Mutating a minibinder against the Pyrinomonas RsbRD N-terminal domain protein

The starting design was a helical minibinder of 89 residues that sat with its first and third helices against a mostly helical patch of its target, the RsbT co-antagonist protein RsbRD N-terminal domain-containing protein from Pyrinomonas. All structures and binding effects described here were computed, and none was measured.

Target sequence: MSASSALKIMCEGLRSNVDAITLSWVQRVKHSKRIESDERLTLSQLIDNIPEMIEEICELLTQDEGFDFEKLRAASKHGFMRSVEGYALNELLLELEILRDCVFSFIADYIADKRIAGHEAVRALRQINRYFSDDVLFVVEYYLRHGGLRPRSE

Starting design: MTEQEALLASLQRHKRLFGLQVEELRERARRGEPITPEVRRAIREIEGFIRALERAFEAARGREMSPEEREEVRRLLAEAFRRFLRLIP

Predicted structure:
Amino acid sequence: MSASSALKIMCEGLRSNVDAITLSWVQRVKHSKRIESDERLTLSQLIDNIPEMIEEICELLTQDEGFDFEKLRAASKHGFMRSVEGYALNELLLELEILRDCVFSFIADYIADKRIAGHEAVRALRQINRYFSDDVLFVVEYYLRHGGLRPRSE
Amino acid sequence: MTEQEALLASLQRHKRLFGLQVEELRERARRGEPITPEVRRAIREIEGFIRALERAFEAARGREMSPEEREEVRRLLAEAFRRFLRLIP
């Protein structure tokens, strides 16, 4: 199986299972005692751009190039919205950690099911990890610049 | 995307997520995990909300909803979500 073919199979898996991955994420966020800001959100606010972030991962998986902040539009929007919704930085980072784990858990099961070769699987997981690492960097830089919650500038 | 289009997408997403949670609980029961009367009631309530969401989606198909109709759908979604949260362990 070629590298391009394996990435397409993984992306098909992610795209076809967005709702299952999102549900797993919601369950874990609601179980977490370290995230409290989600209690004020509707379901639509809670899941925000999570489905779009999963699609964004697929888009970046199909590229051989490194990180590009312009290609993190869904992730950036998610971070901005969480800041507006009053999330502390640690809460947002934990949400992203949970999402990374949900995506990795899904991909691990999918790799076994589709018999994807180990070196191709490792390459894909490295790319997905880079996505989350770059998102974390963006979020931290955003919060340092703006303090997370906006002071009034009057 | 129009406000109505976003609301209809939200309806479908709620229906899909609620359905997956109910399926998960039913799968646990098929494997022999006991279902409390409280969980059984919650499943029936969520299935009722799924049907209500389906009716709201069909009623809006092909026509523009009034602001009052959109607000009623938002209230339905909020209530359904509160009930759904009781199914999460």
């Amino acid at each position: 199986m070629s590298a391009s073919s394996a990435l397409k199979i993984m992306c098909e898996g992610l795209r076809s299972n967005v709702d299952a991955i999102t549900l797993s994420w919601v369950q874990r966020v609601k179980h977490s005692k370290r995230i409290e800001s989600d209690e004020r959100l509707t379901l639509s606010q809670l899941i925000d751009n999570i489905p779009e972030m999963i699609e964004e991962i697929c888009e970046l998986l199909t590229q051989d190039e490194g990180f590009d902040f312009e290609k993190l539009r869904a992730a950036s929007k998610h971070g901005f919205m969480r800041s507006v919704e009053g999330y502390a930085l640690n809460e947002l980072l934990l949400e992203l950690e949970i999402l990374r784990d949900c995506v990795f858990s899904f991909i691990a099961d999918y790799i076994a099911d589709k018999r994807i070769a180990g070196h191709e699987a490792v390459r894909a997981l490295r790319q997905i990890n880079r996505y989350f690492s770059d998102d974390v960097l963006f979020v931290v830089e955003y919060y340092l610049r703006h303090g997370g919650l906006r002071p009034r500038s009057e | 995307m129009t406000e109505q289009e976003a609301l209809l997408a939200s309806l479908q997403r709620h229906k899909r997520l609620f359905g997956l949670q109910v399926e998960e609980l039913r799968e646990r029961a098929r494997r022999g995990e006991p279902i409390t009367p409280e969980v059984r009631r919650a499943i029936r309530e969520i299935e009722g909300f799924i049907r209500a969401l389906e009716r709201a989606f069909e009623a809006a198909r092909g026509r523009e909803m009034s602001p009052e109709e959109r607000e009623e759908v938002r209230r339905l979604l909020a209530e359904a979500f509160r009930r759904f949260l009781r199914l999460i362990p």

On the binder's first helix, R13, H14, L17 and L20 together covered target D19, L23, L43 and I47. Binder R16 formed a salt bridge with target D19, while hydrogen bonds joined binder S10 to target S44, and binder Q21 and E24 to target Q27. Near the binder's C-terminus, F81 rested on target T42 and L43, L85 on target K30, and I88 on target Q27.

The first candidate, with the binder mutations H14L and L85A, was inferior to the starting design by the score. H14 had touched target L43, and L85 target K30, but the variant could not be placed reliably on the target. Alanine may have been too short to reach the lysine, although either mutation could have been responsible.

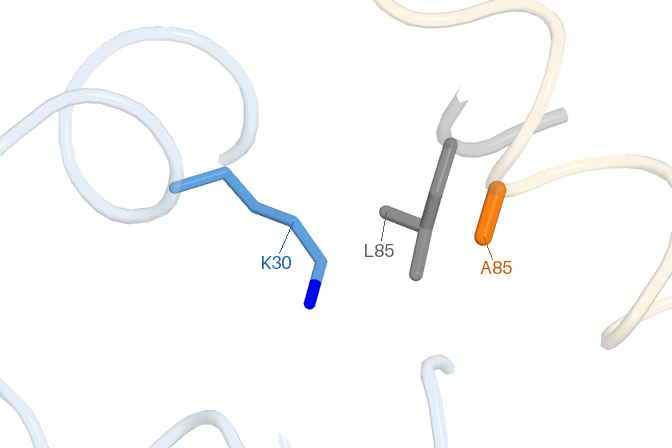
L85A beside target K30, with the old side chain in gray, the new in orange and the target residue in blue. These views use one predicted model apiece and draw its polar contacts as dashes; the text counts only contacts that most of the models share.

L17I was predicted to bind more tightly and became the running best. Leucine had lain against target L23 and L43, whereas isoleucine met target T22, and binder Q21 gained contact with target L23. Branching closer to the backbone may have let the first helix settle more snugly.

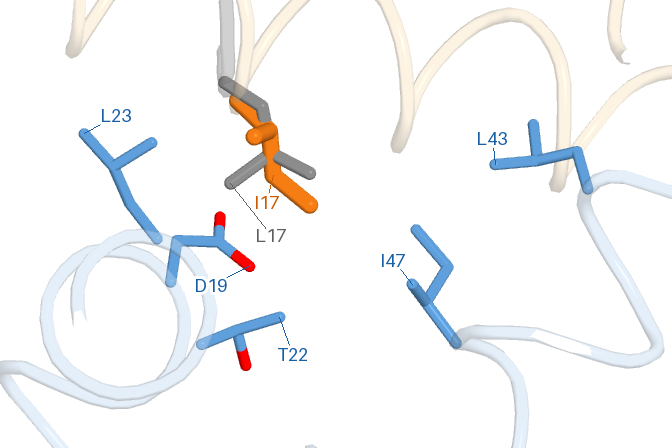
L17I among target D19, T22, L23, L43 and I47.

E24Q, I46M and E64P together were predicted to stabilize the complex, and all were carried forward. Q24 kept the hydrogen bond to target Q27 without glutamate's charge. Binder positions 46, in the second helix, and 64, in a loop, had no lasting target contact before or after. Elsewhere, binder R16, F18 and F84 gained packing against target D19, L43 and V26, respectively, while binder F81 lost target L46. Proline may have stiffened its loop, but no mutation could be credited alone.

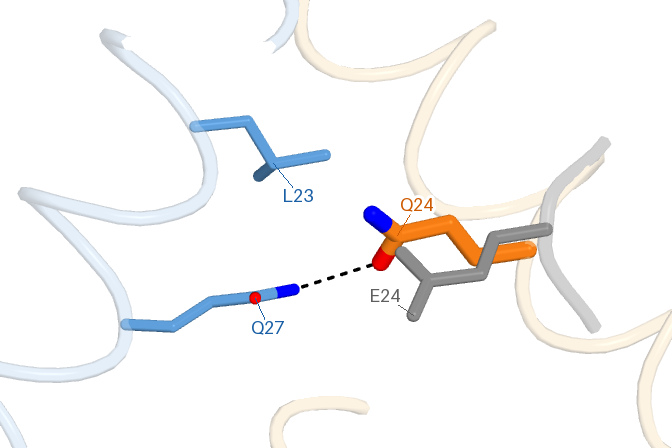
E24Q with target L23 and Q27.

A80V, in the third helix, was far inferior to the running best by the score. Neither residue steadily engaged the target. Binder R13 gained hydrogen bonds to target T22 and the backbone of target I47, while binder F84 lost target V26. Valine is bulkier than alanine and less suited to helices, so it may have disturbed the interface indirectly.

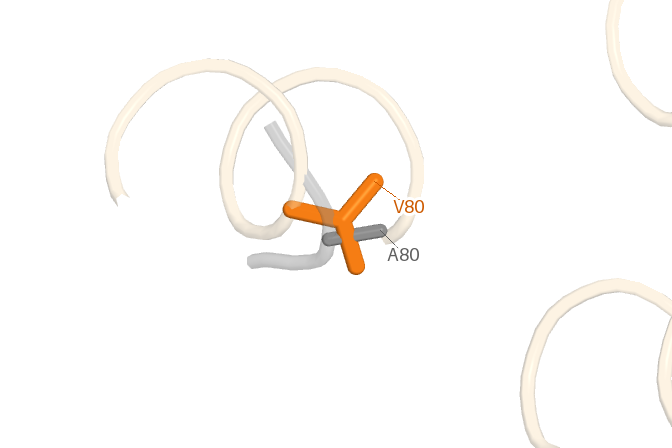
A80V, with no target residue near enough to draw.

Pairing L85F with P89Y was predicted to destabilize the complex greatly. L85 had leaned on target K30, and the terminal P89 had only grazed target H31. The variant had no trustworthy placement, so contacts could not explain the loss.

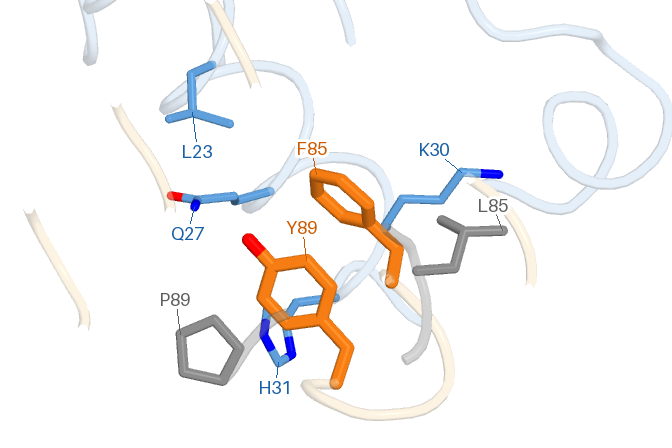
L85F and P89Y laid onto the earlier design's pose, near target L23, Q27, K30 and H31.

A candidate combining I17V and P89Y was predicted to bind far more weakly. In the running best, I17 spanned target D19, T22 and L23, of which the smaller valine kept only L23. Y89 lay against target K30 and H31 and hydrogen-bonded to the K30 backbone, and the backbone of binder I88 bonded to target H31. Lost packing at position 17 may have outweighed these additions, though the tyrosine could also have carried a cost.

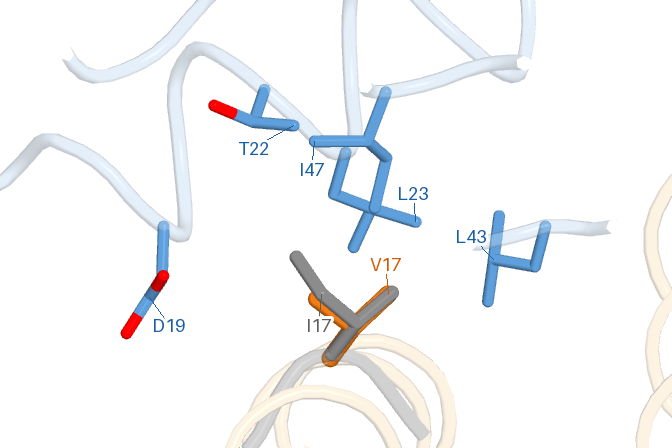
I17V surrounded by target D19, T22, L23, L43 and I47.

I88T, in the binder's tail, was inferior by the score. Isoleucine had reached target Q27 and K30, while threonine reached only Q27, and binder I17 lost target D19 and T22. The larger, nonpolar side chain probably covered the carbon portions of the glutamine and lysine better.

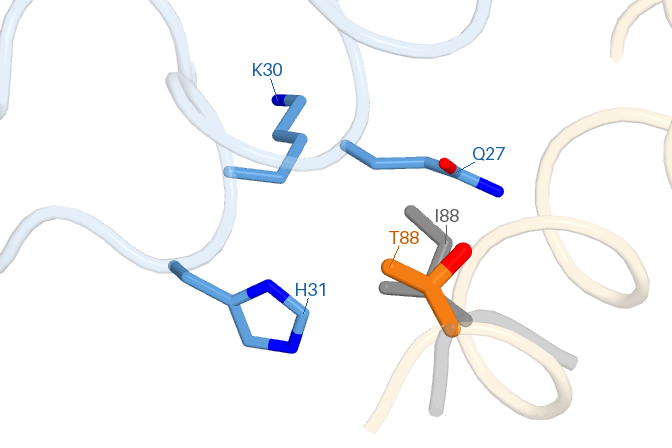
I88T next to target Q27, K30 and H31.

With I17M, the binder was predicted to bind far more weakly. Isoleucine's fit against target D19, T22 and L23 gave way to an uncertain binding arrangement. Methionine is also hydrophobic but is longer and more flexible, which suggested that shape mattered here.

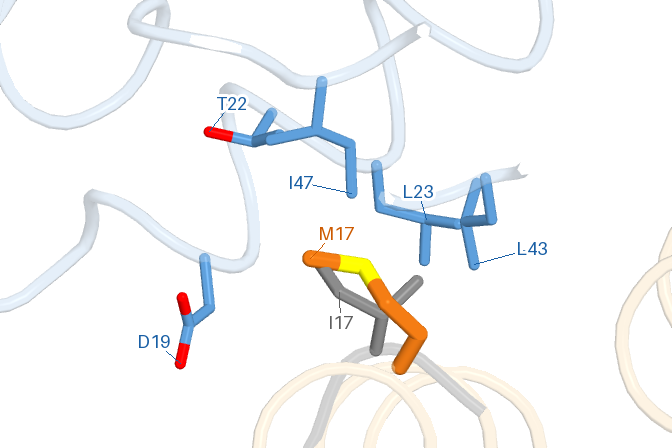
I17M with target D19, T22, L23, L43 and I47.

H14N, R16K and F84L were jointly predicted to destabilize the complex severely. H14 had contacted target L43 and S44, R16 had paired with target D19, and F84 had covered target L23 and V26. No dependable pose emerged. Each replacement was smaller, so lost reach was a plausible cause.

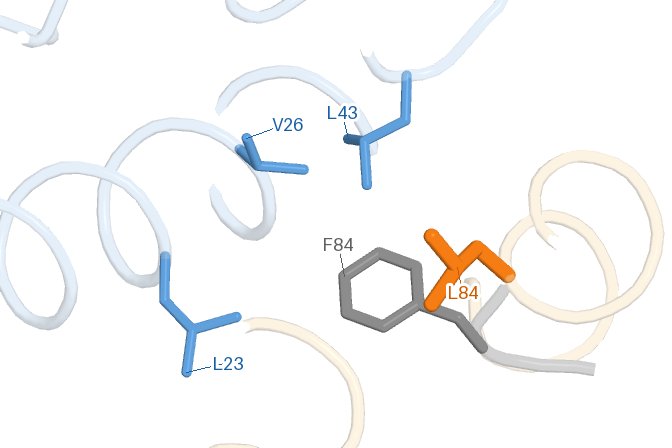
F84L overlaid on the earlier design's pose, with target L23, V26 and L43.

The candidate carrying S10N, Q24T and F84M was far inferior by the score. It altered the hydrogen-bond partners of target S44 and Q27 and removed the aromatic ring over target L23 and V26. Its position on the target was unresolved, as was each mutation's share of the loss.

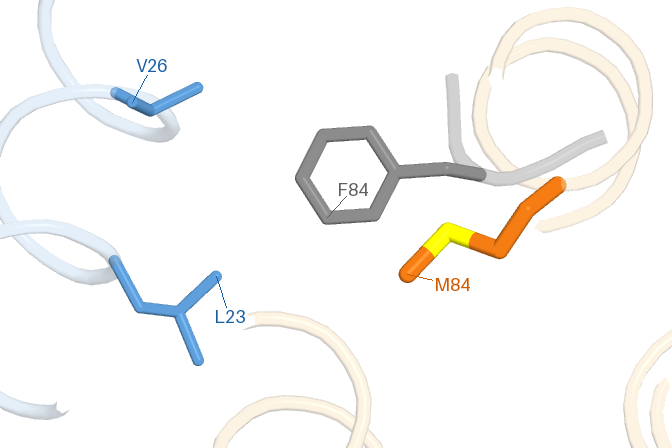
F84M placed on the earlier design's pose, beside target L23 and V26.

A binder with S10E, Q21W and F84L was predicted to bind more weakly. E10 kept the hydrogen bond to target S44 and also packed against it, and W21 stayed on target L23. L84 met target L43 instead of L23 and V26. Binder L85 gained target L43 and L46 and a backbone hydrogen bond to target K30, but binder R13, F18 and F81 lost target I47, L43 and T22, respectively. The rearranged packing apparently did not repay what it displaced.

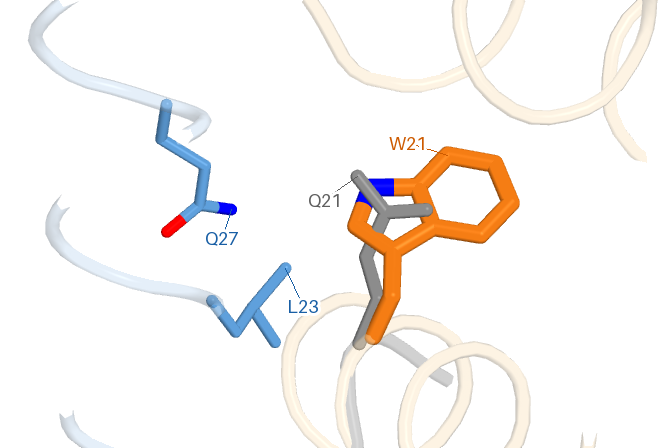
Q21W near target L23 and Q27.

A6R with L77S was far superior by the score and became the running best. Neither position, in the first and third helices respectively, held a steady target contact before or after. However, binder S10 and H14 gained hydrogen bonds to target D48, and H14 picked up target I47 as binder R13 let it go. The pair may have adjusted how the first helix sat, bringing polar groups to the aspartate, but their separate effects were unknown.

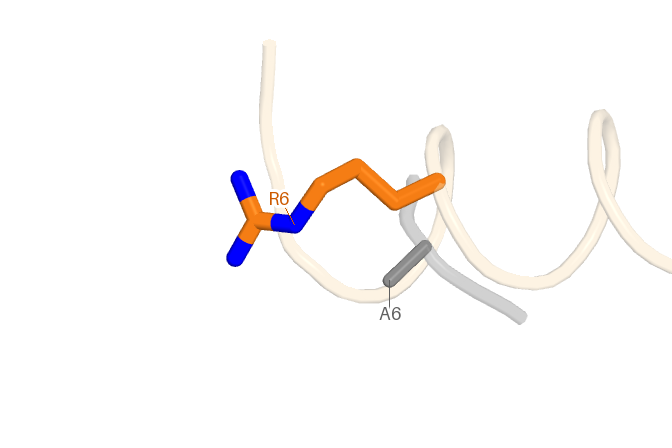
A6R, with no target residue within drawing range.

R13H, R16Y and I88V were predicted to destabilize the complex sharply. In the running best, R13 and R16 had formed salt bridges with target D48 and D19, and I88 had touched target Q27. The variant docked differently. H13 hydrogen-bonded to target S83 and Y142, both H13 and Y16 lay against target Y142 and H146, and the V88 backbone bonded to target K77. Losing the positive charges may have released the binder from its original site.

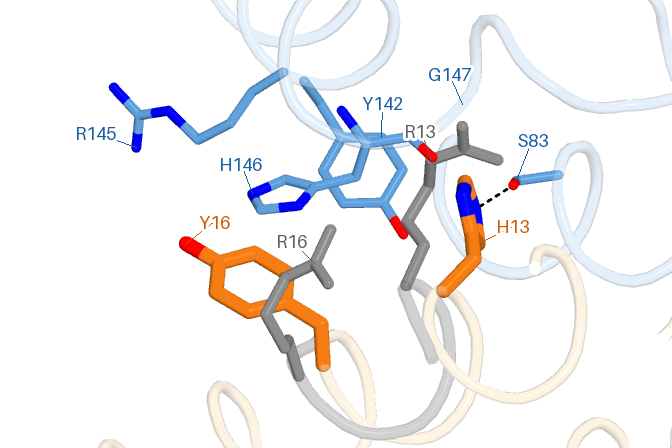
R13H and R16Y, with the old binder laid onto the new pose, near target S83, Y142, R145, H146 and G147.

By the score, the combination of R13Q, F81K and F84E was far inferior. R13 had engaged target D48 and P51, F81 target T42 and L43, and F84 target L23 and V26. The variant found no convincing placement, plausibly because it gave up a salt bridge and brought charges to a largely nonpolar surface.

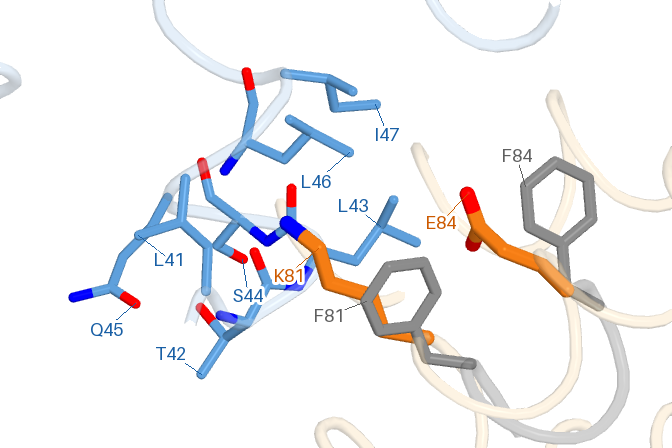
F81K and F84E on the earlier design's pose, along target L41 through I47.

The candidate with R13K, R16K and Q21I was predicted to bind much more weakly. Lysine preserved the charges facing target D48 and D19, but lacked arginine's broad hydrogen-bonding group. Q21 had touched target L23 and hydrogen-bonded to target Q27, a bond that isoleucine's side chain could not make. Without a reliable pose, these explanations remained tentative.

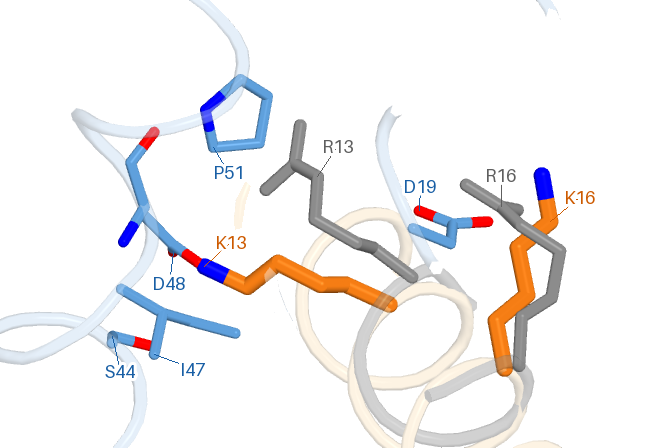
R13K and R16K superimposed on the earlier design's pose, with target D19, S44, I47, D48 and P51.

R13F plus F81I was predicted to destabilize the complex strongly. The mutations removed the charge paired with target D48 and the ring lying on target T42 and L43. Either loss could have mattered, and the modelled arrangement was too uncertain to show new contacts.

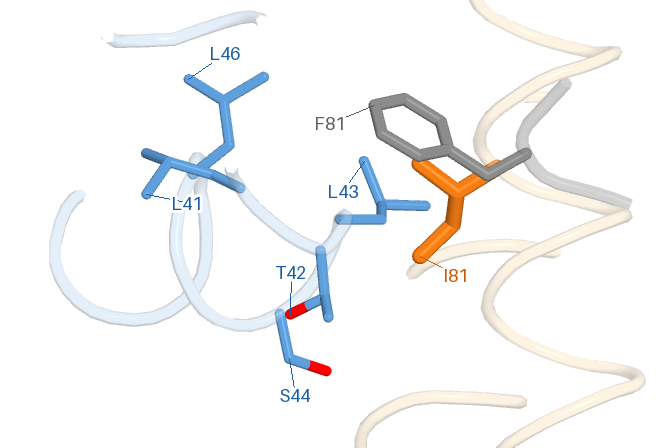
F81I set onto the earlier design's pose, near target L41, T42, L43, S44 and L46.

F18M left the score essentially unchanged, and the running best was retained. Phenylalanine had rested on target L43, which methionine only brushed, suggesting that this first-helix contact contributed little.

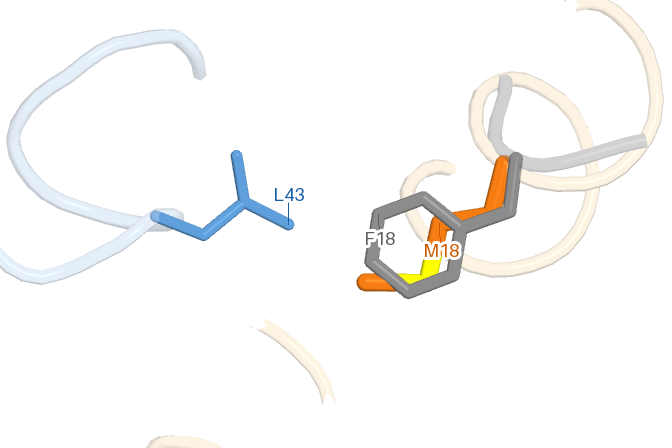
F18M beside target L43.

The best design overall carried A6R, L17I, E24Q, I46M, E64P and L77S. It was far superior to the starting design by the score, and its interface was predicted with confidence.

Final design: MTEQERLLASLQRHKRIFGLQVEQLRERARRGEPITPEVRRAIREMEGFIRALERAFEAARGRPMSPEEREEVRRLSAEAFRRFLRLIP

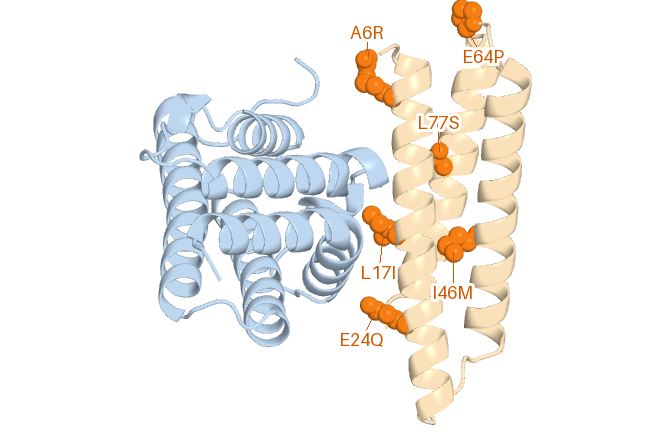
The whole final complex, with the target in pale blue, the binder in pale orange and side chains that differ from the start as orange spheres.

Against this target, the predictions favored a hydrophobic center flanked by polar partners. In the center, binder I17 lay on target D19, T22 and L23, binder F81 on target T42 and L43, and binder F84 on target L23 and V26. Around them, binder arginines 13 and 16 paired with target D48 and D19, binder S10 and H14 engaged target S44 and D48, and binder glutamines 21 and 24 hydrogen-bonded to target Q27. The binder's nonpolar L85 and I88 covered target K30 and Q27.

Single mutations gave the clearest guidance, favoring isoleucine over leucine or methionine at binder position 17, isoleucine over threonine at 88, and alanine over valine at 80, while 18 tolerated methionine. Combined mutations argued, less directly, against replacing arginines 13 and 16 or putting smaller or charged residues at 81 and 84. The predictions also favored R6 with S77, so positions that did not touch the target deserved attention too.